The target was a phosphatase from Paenibacillaceae, and the sequence used may represent only one domain of the enzyme.

Target sequence: MAVTKLIDMHVHTTASDGQFAPAQIVAMAAELGLGGVAVTDHDTVAGIAEAQAAAEQAGIKLLPGIEMSTVAEGKDIHVLGYFTNNQNKQWQQRIARLGATREGRNELLVQRLNELGIPLTMDEVREISGELGSVGRPHFAEALVRRGIVATKQQAFEQYLGEGGKAFIKRPRIHPTEAFQWIREAGGVCVLAHPGIYGDDSLVEQLLQSGPDGVEVKHSDHTPEQIAYYMELAERYGLIATAGSDFHGYYEEGHSFHGGLGSVTASLDVYEQLHSLHMERTAKS

The site consisted largely of loops rich in histidine and acidic residues, bordered by short stretches of helix and strand. It was addressed with a 63-residue minibinder that presented two helices and a C-terminal tail.

Starting design: SLREIMKRIEDLKKEYNFLREKKEKLKDPNSPEGKKIEKEIKKVEKELGEARYEFKKKRAEMY

Here is the predicted structure of the unmutated complex.
Amino acid sequence: MAVTKLIDMHVHTTASDGQFAPAQIVAMAAELGLGGVAVTDHDTVAGIAEAQAAAEQAGIKLLPGIEMSTVAEGKDIHVLGYFTNNQNKQWQQRIARLGATREGRNELLVQRLNELGIPLTMDEVREISGELGSVGRPHFAEALVRRGIVATKQQAFEQYLGEGGKAFIKRPRIHPTEAFQWIREAGGVCVLAHPGIYGDDSLVEQLLQSGPDGVEVKHSDHTPEQIAYYMELAERYGLIATAGSDFHGYYEEGHSFHGGLGSVTASLDVYEQLHSLHMERTAKS
Amino acid sequence: SLREIMKRIEDLKKEYNFLREKKEKLKDPNSPEGKKIEKEIKKVEKELGEARYEFKKKRAEMY
């Protein structure tokens, strides 16, 4: 019974860089027979309310989450947060500050393009992004194509928007231990994401001992050997072992960028473990 | 490009699967041949991790 009740704990939507709306992700998860699905968009919880309403209608569990961008020792490290109290004012301010760094990056990007002789406006880019998502570099790329500055979005990134491009703007980032603290102070459960891609297991072990509640053991980008290794670390350090596909959508002919939705799952018992820890933390505050 | 990184990842996954199948066919995985294959598997795992990290970094830059 419990083995047939499965959850994909790592999924992106149009609230960040995924291809499907939060409600669409939930409907897709229900059609696949999943007992639950997470929404873990980059640096935002904007998709959670829509996803929660859809999950209630579909009769499956929503695991409300976020994937926070951090840096440690010059390496990009992702931290998953689950069951944060999204009504907590300090948490709202902290997440808004992450969004403001992106908004600030976008304003600087407009300024930089203008200095390069490209009179792009923020309104023009917002018209492309539409009502639901935050403005990202792909919307700038499309604006540059529409203006004839470049022929393709790929050229926009190569020549202007990507690292090394003429208009590249870096935004400030927090440390993983700050993300662990912020998530916990919001009553949430913090998990180190996909440790197998960082190429530095010494750093991974250091981070796992610095205060997360869990580690993402199963992931589309982990080999069987890595899964076994991170399960051993989770057991050694008393961490909750999580599992997710990191689904963003499809490219060419239905191939997913990482794994298909529901291709990497955990038992709903893991959802219950995270929920119990959340309840303990909110009872103490 | 993301497409180029994705192709590299796919090629490395094929190499990884080939090496795993080769190792599974060995009668003694602790033989010199088995240890050599294990070294190659670890090398491919490292290359896969590097390619996947690069992919996520470029995807984040595009967002």

All structures and outcomes described here were predicted by computer, and none was measured in an assay. Each trial introduced mutations into the working design, the best binder sequence up to that point, and was compared with it.

Trial 1, Y16M/R52E, scored far below the starting design. Binder Tyr16, in helix 1, had rested against target Thr223 and Pro224, while Arg52, in helix 2, had formed a salt bridge with target Asp221. The variant could not be placed reliably on the target. Repulsion between the new glutamate and Asp221, loss of the aromatic ring, or both could have been responsible.

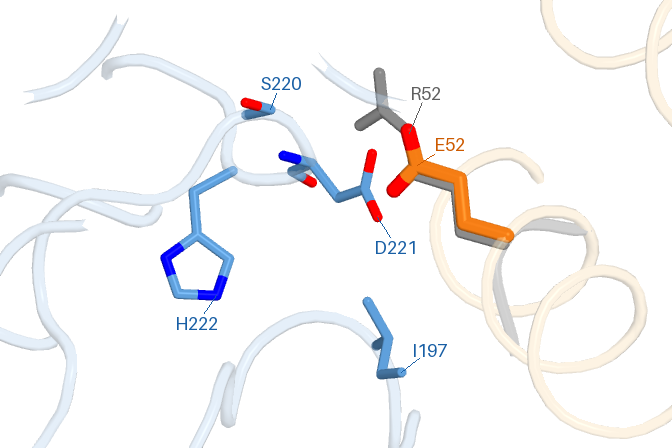
R52E, overlaid on the earlier design's pose near target Ile197, Ser220, Asp221 and His222, with the old side chain gray, the new one orange and target residues blue. Only one of the repeated predictions is pictured each time, with dashes for its possible hydrogen bonds; only those that persist from model to model count as bonds in the text.

In trial 2, L48I came out behind in the prediction. Binder Leu48, in helix 2, had only grazed target Thr223, yet the variant had no dependable pose. So light a contact did not explain the loss, although β-branched isoleucine may have suited the helix less well.

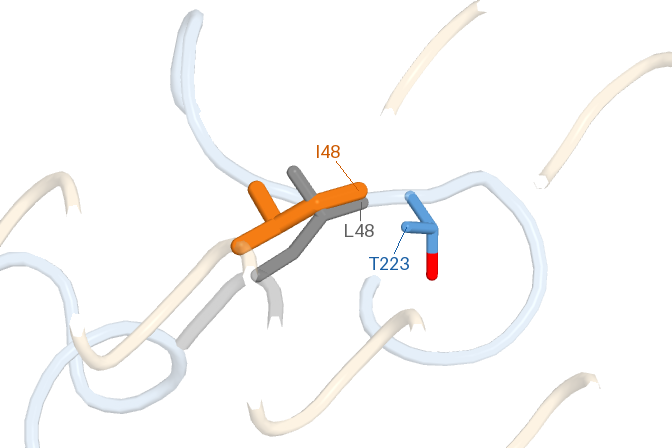
L48I beside target Thr223.

G49T, in trial 3, was predicted to be beneficial. Binder Gly49, in helix 2, had made marginal contact with target Gly196 and Ile197. Threonine packed against Ile197 and hydrogen-bonded to target Gln226 and the Gly196 backbone. A small side chain with both a methyl and a hydroxyl group apparently filled space that glycine had left empty. The mutation entered the working design.

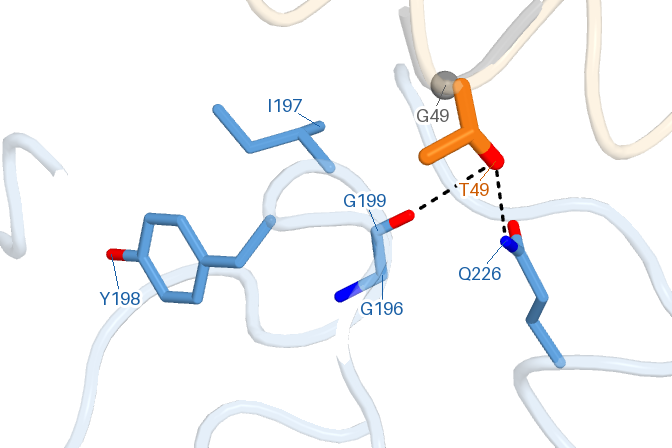
G49T with target Gly196, Ile197, Tyr198 and Gln226.

Trial 4 introduced Y63D, which was expected to give a much weaker binder. The binder's terminal Tyr63 had lain against target Ser16, Asp17 and Arg102 and hydrogen-bonded to Ser134. With aspartate, no reliable pose was found. The short side chain probably could not cover the same surface, and it may have brought negative charge too close to Asp17.

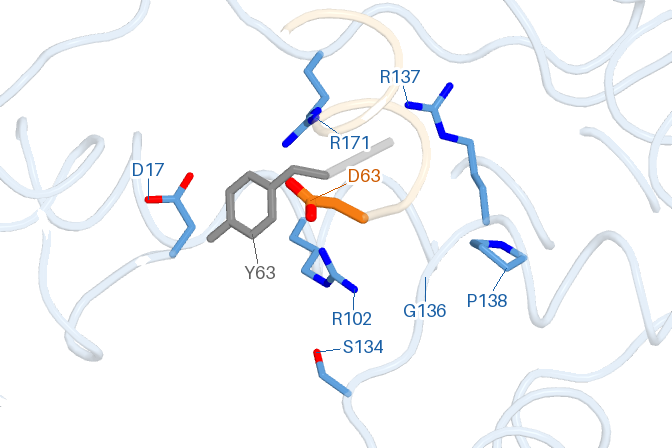
Y63D among target Asp17, Arg102, Ser134 and Arg137.

The trial 5 combination, E45I/Y53H/Y63I, fell far behind in the prediction. In helix 2, binder Glu45 had hydrogen-bonded to target Thr223, and Tyr53 had spanned target Lys75, Asp76, Ile197 and Tyr198, with a hydrogen bond to the Asp76 backbone. Tyr63 had held the tail near target Asp17. The variant's placement was uncertain, and no single mutation could be blamed.

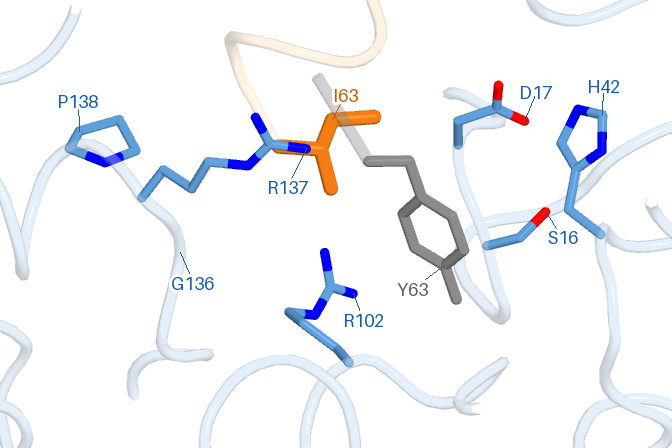
Y63I with target Ser16, Asp17, His42 and Arg102.

In trial 6, Y16H scored far below the working design. Binder Tyr16 had packed against target Thr223 and Pro224 and hydrogen-bonded to Glu225, whereas histidine kept no consistent contact. Hydrogen bonds from binder Glu45 to target Thr223 and from Thr49 to the Gly196 backbone also disappeared, although the tail gained one to the target Ala15 backbone. Tyrosine's reach and hydroxyl group therefore seemed to help seat both helices.

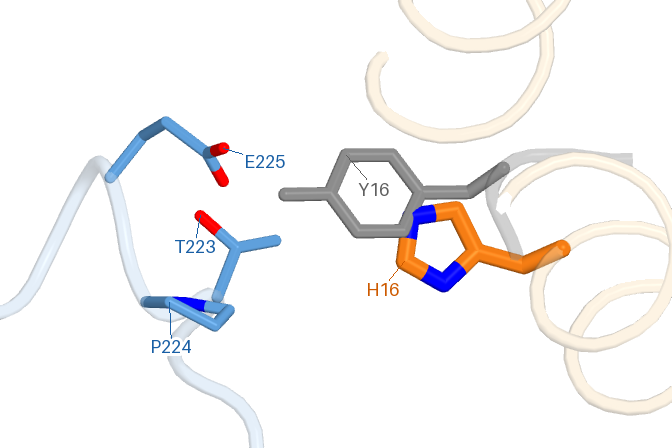
Y16H next to target Thr223, Pro224 and Glu225.

K23R/A60D, in trial 7, came out ahead in the prediction. Binder Lys23, in helix 1, had lacked a stable partner, but arginine, with its broad guanidinium group, formed a salt bridge with target Glu225. In helix 2, Ala60 had only brushed target Arg137, and aspartate gained a hydrogen bond to target His78 despite lying near the like-charged Asp17. Either new interaction could have contributed, and both mutations were carried forward.

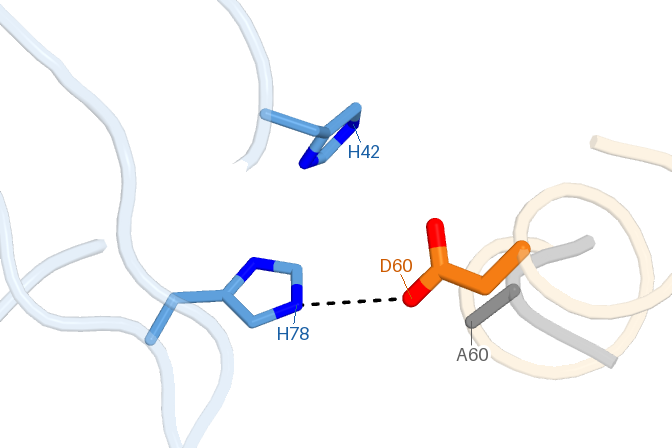
A60D with target His42 and His78.

Trial 8, E10R/Y63R, was predicted to be neutral. Binder position 10, in helix 1, went from no regular contact to a slight one with target Glu252. Arg63 preserved the tyrosine's packing against target Asp17 and His42, adding a salt bridge to the former and a hydrogen bond to the latter. Its proximity to the positively charged target Arg102 may have offset these gains. Neither mutation was kept.

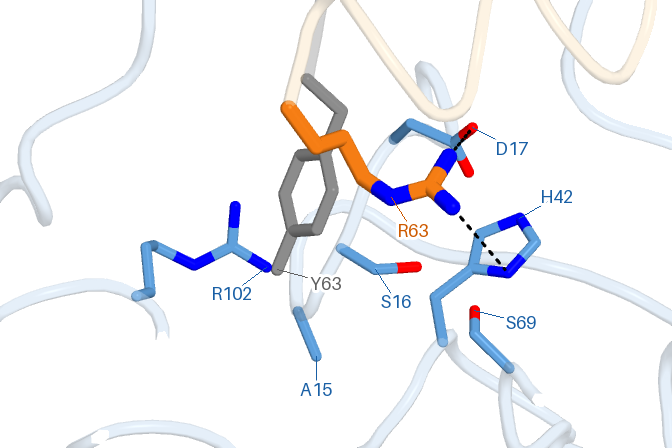
Y63R among target Ser16, Asp17, His42 and Arg102.

R3Y, in trial 9, scored level with the working design and was not adopted. Near the start of helix 1, binder Arg3 had formed a salt bridge with target Glu252, and tyrosine instead packed against target Tyr251. The two interactions may have been of similar value, or this position may have mattered little.

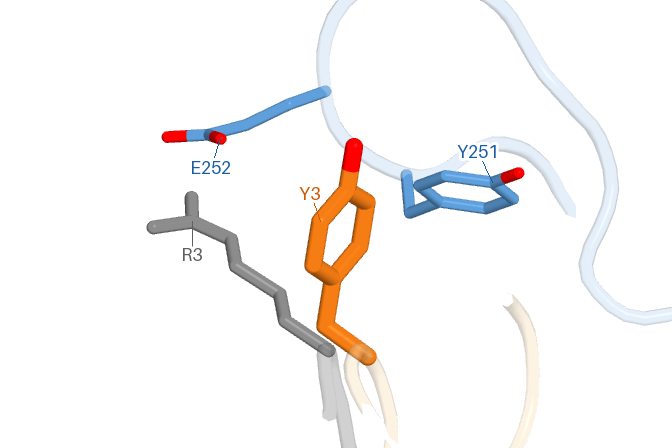
R3Y beside target Tyr251 and Glu252.

In trial 10, R3Y/Y16E/R23E was predicted to be strongly deleterious. Binder Glu16 lost the tyrosine's hydrogen bond to target Glu225 and scarcely reached Thr223, while Glu23 lost the arginine's salt bridge to Glu225. Tyr3 made no lasting contact, and binder Arg20, Glu45 and Thr49 each lost interactions with the same target segment. Because R3Y alone had been neutral, the likelier cause lay with the glutamates, which replaced two partners of Glu225 with groups that would repel it.

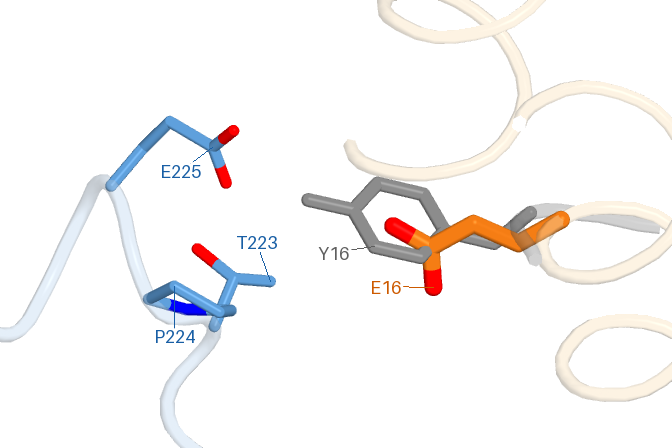
Y16E with target Thr223, Pro224 and Glu225.

Trial 11, E45V/E61D, left the prediction essentially unchanged and was set aside. Binder Val45 gave up the hydrogen bond to target Thr223 but also removed a negative charge near Glu225, possibly an even exchange. At the end of helix 2, Asp61 remained near target Glu163, as the glutamate had been, and also approached the acidic Asp76, while its backbone gained a hydrogen bond to target Arg137.

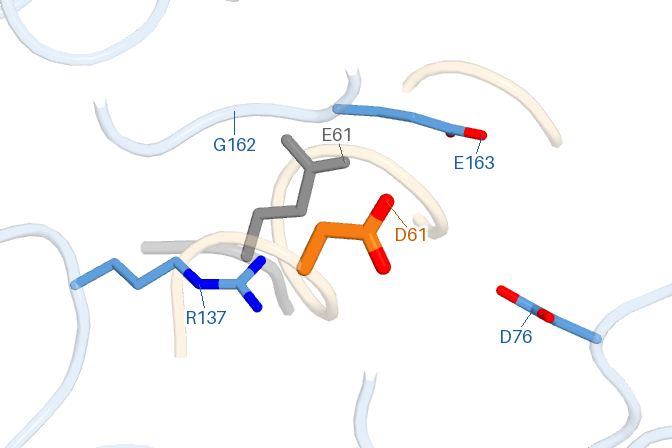
E61D among target Asp76, Arg137 and Glu163.

With E45W, trial 12 produced what was expected to be a far weaker binder. The contact between binder Glu45 and target Thr223 gave way to a model with no trustworthy pose. Since valine had been tolerated in trial 11 without the hydrogen bond, the bulk of the indole ring was the more plausible problem.

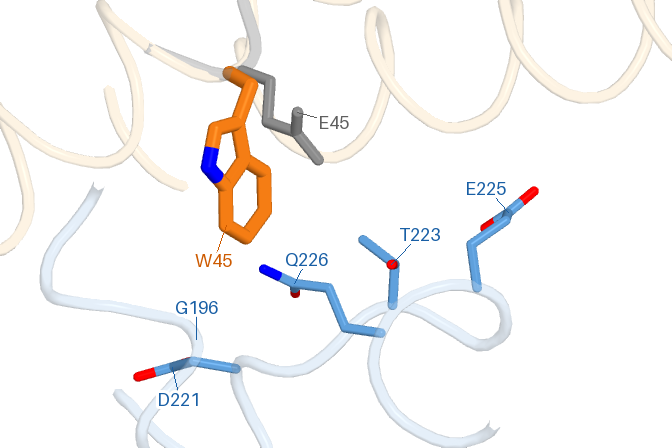
E45W near target Asp221, Thr223, Glu225 and Gln226.

I9L/R23K/R52A, in trial 13, scored about the same as the working design and was not retained. In helix 1, binder Leu9 lost the isoleucine's contact with target Phe257, and Lys23 lost the salt bridge to Glu225. Ala52 packed against target Ile197 and Asp221 without the arginine's polar interactions. Neither salt bridge therefore appeared essential, although gains and losses could have cancelled.

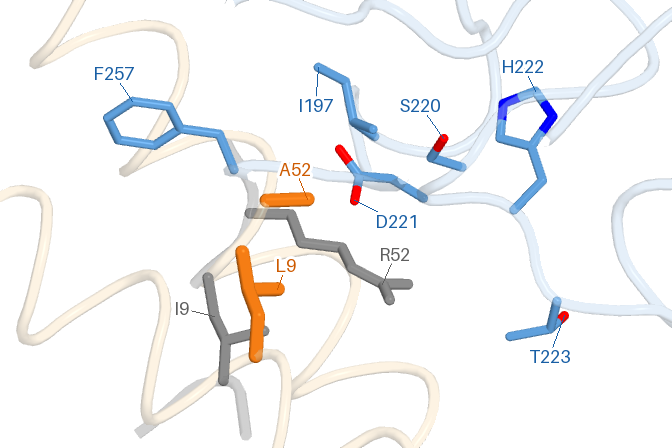
R52A and I9L with target Ile197, Asp221 and Phe257.

In trial 14, M6E/K56R came out far behind in the prediction. Binder Met6, in helix 1, had packed against target Tyr251 and Phe257, whereas glutamate kept only a faint contact with Phe257. In helix 2, Arg56 retained the lysine's packing against target His194 and Ile197 and its salt bridge to Asp246, adding a hydrogen bond to His194 and a salt bridge to Asp221. Binder Phe55 lost contact with target His258. Placing a charge against the aromatic patch was a plausible cause, but crowding by arginine could not be excluded.

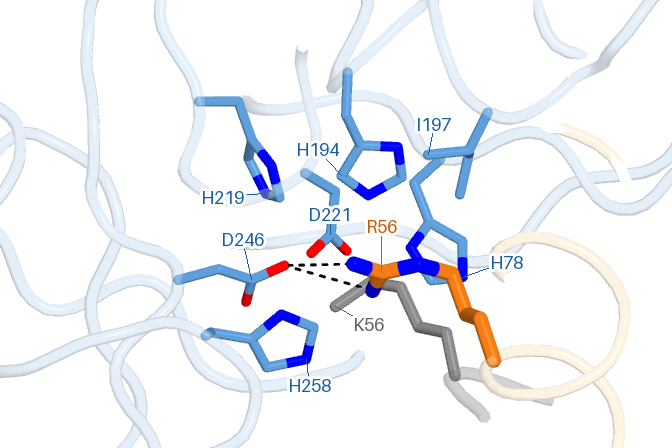
K56R among target His194, Ile197, Asp221 and Asp246.

Trial 15, E45Q/R52Q/Y63R, scored above the working design and replaced it. Binder Gln45 preserved the hydrogen bond to target Thr223 without a negative charge beside Glu225. Gln52 lost the salt bridge to target Asp221 but kept the hydrogen bond to its backbone and packed against Ile197. Arg63 rested against target Asp17 and His42, though near the like-charged Arg171. Binder Thr49 lost its hydrogen bond to target Gln226, and Tyr53 its contact with Ile197. Relief of repulsion at position 45 offered one explanation for the gain, but the three effects were not separated.

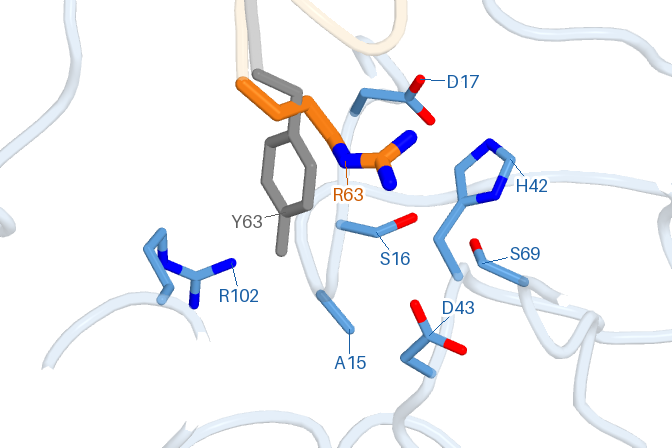
Y63R with target Ser16, Asp17, His42 and Arg102.

The best design overall thus carried K23R/E45Q/G49T/R52Q/A60D/Y63R. It scored far above the starting design, and its interface was predicted with confidence.

Final design: SLREIMKRIEDLKKEYNFLREKREKLKDPNSPEGKKIEKEIKKVQKELTEAQYEFKKKRDEMR

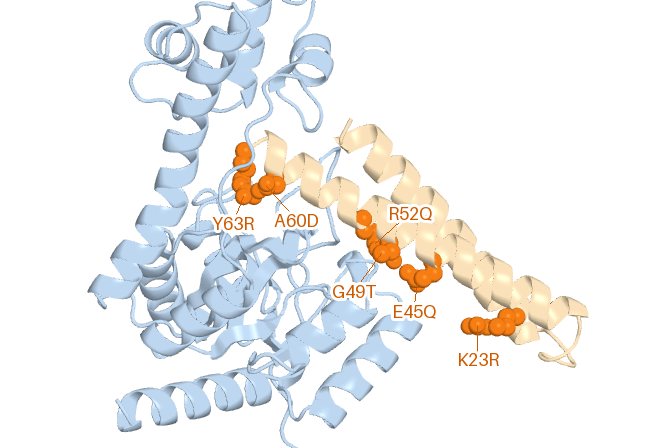
The final complex, with the target pale blue, the binder pale orange and the side chains that differ from the start shown as orange spheres.

Taken together, the predictions favored a binder that engaged the target's Thr223–Glu225 segment with both helices. Tyrosine was preferred at binder position 16, and every variant that replaced it fared much worse. Arg20 and Arg23 complemented target Glu225, although Arg23 appeared dispensable. Position 45 accommodated glutamine, which offered an uncharged hydrogen bond to Thr223, but not tryptophan. Around target Ile197, threonine was favored over glycine at binder position 49, and position 52 tolerated neutral side chains, with glutamine in the best design. Leucine was preferred to isoleucine at position 48.

The best model also retained binder Met6 and Phe55 against target Phe257, Tyr53 across Lys75, Asp76 and Tyr198, and Lys56 paired with Asp246, although none was tested alone. Asp60 was likewise adopted only as part of a pair, and its hydrogen bond to target His78 was absent from the final model. At binder position 63, a long side chain able to lie along target Asp17 and His42, either tyrosine or arginine, was favored over aspartate. The predictions argued against new acidic residues at binder positions 6, 16, 23, 52 and 63, where they would face aromatic or acidic parts of the target, though only the last was tested in isolation.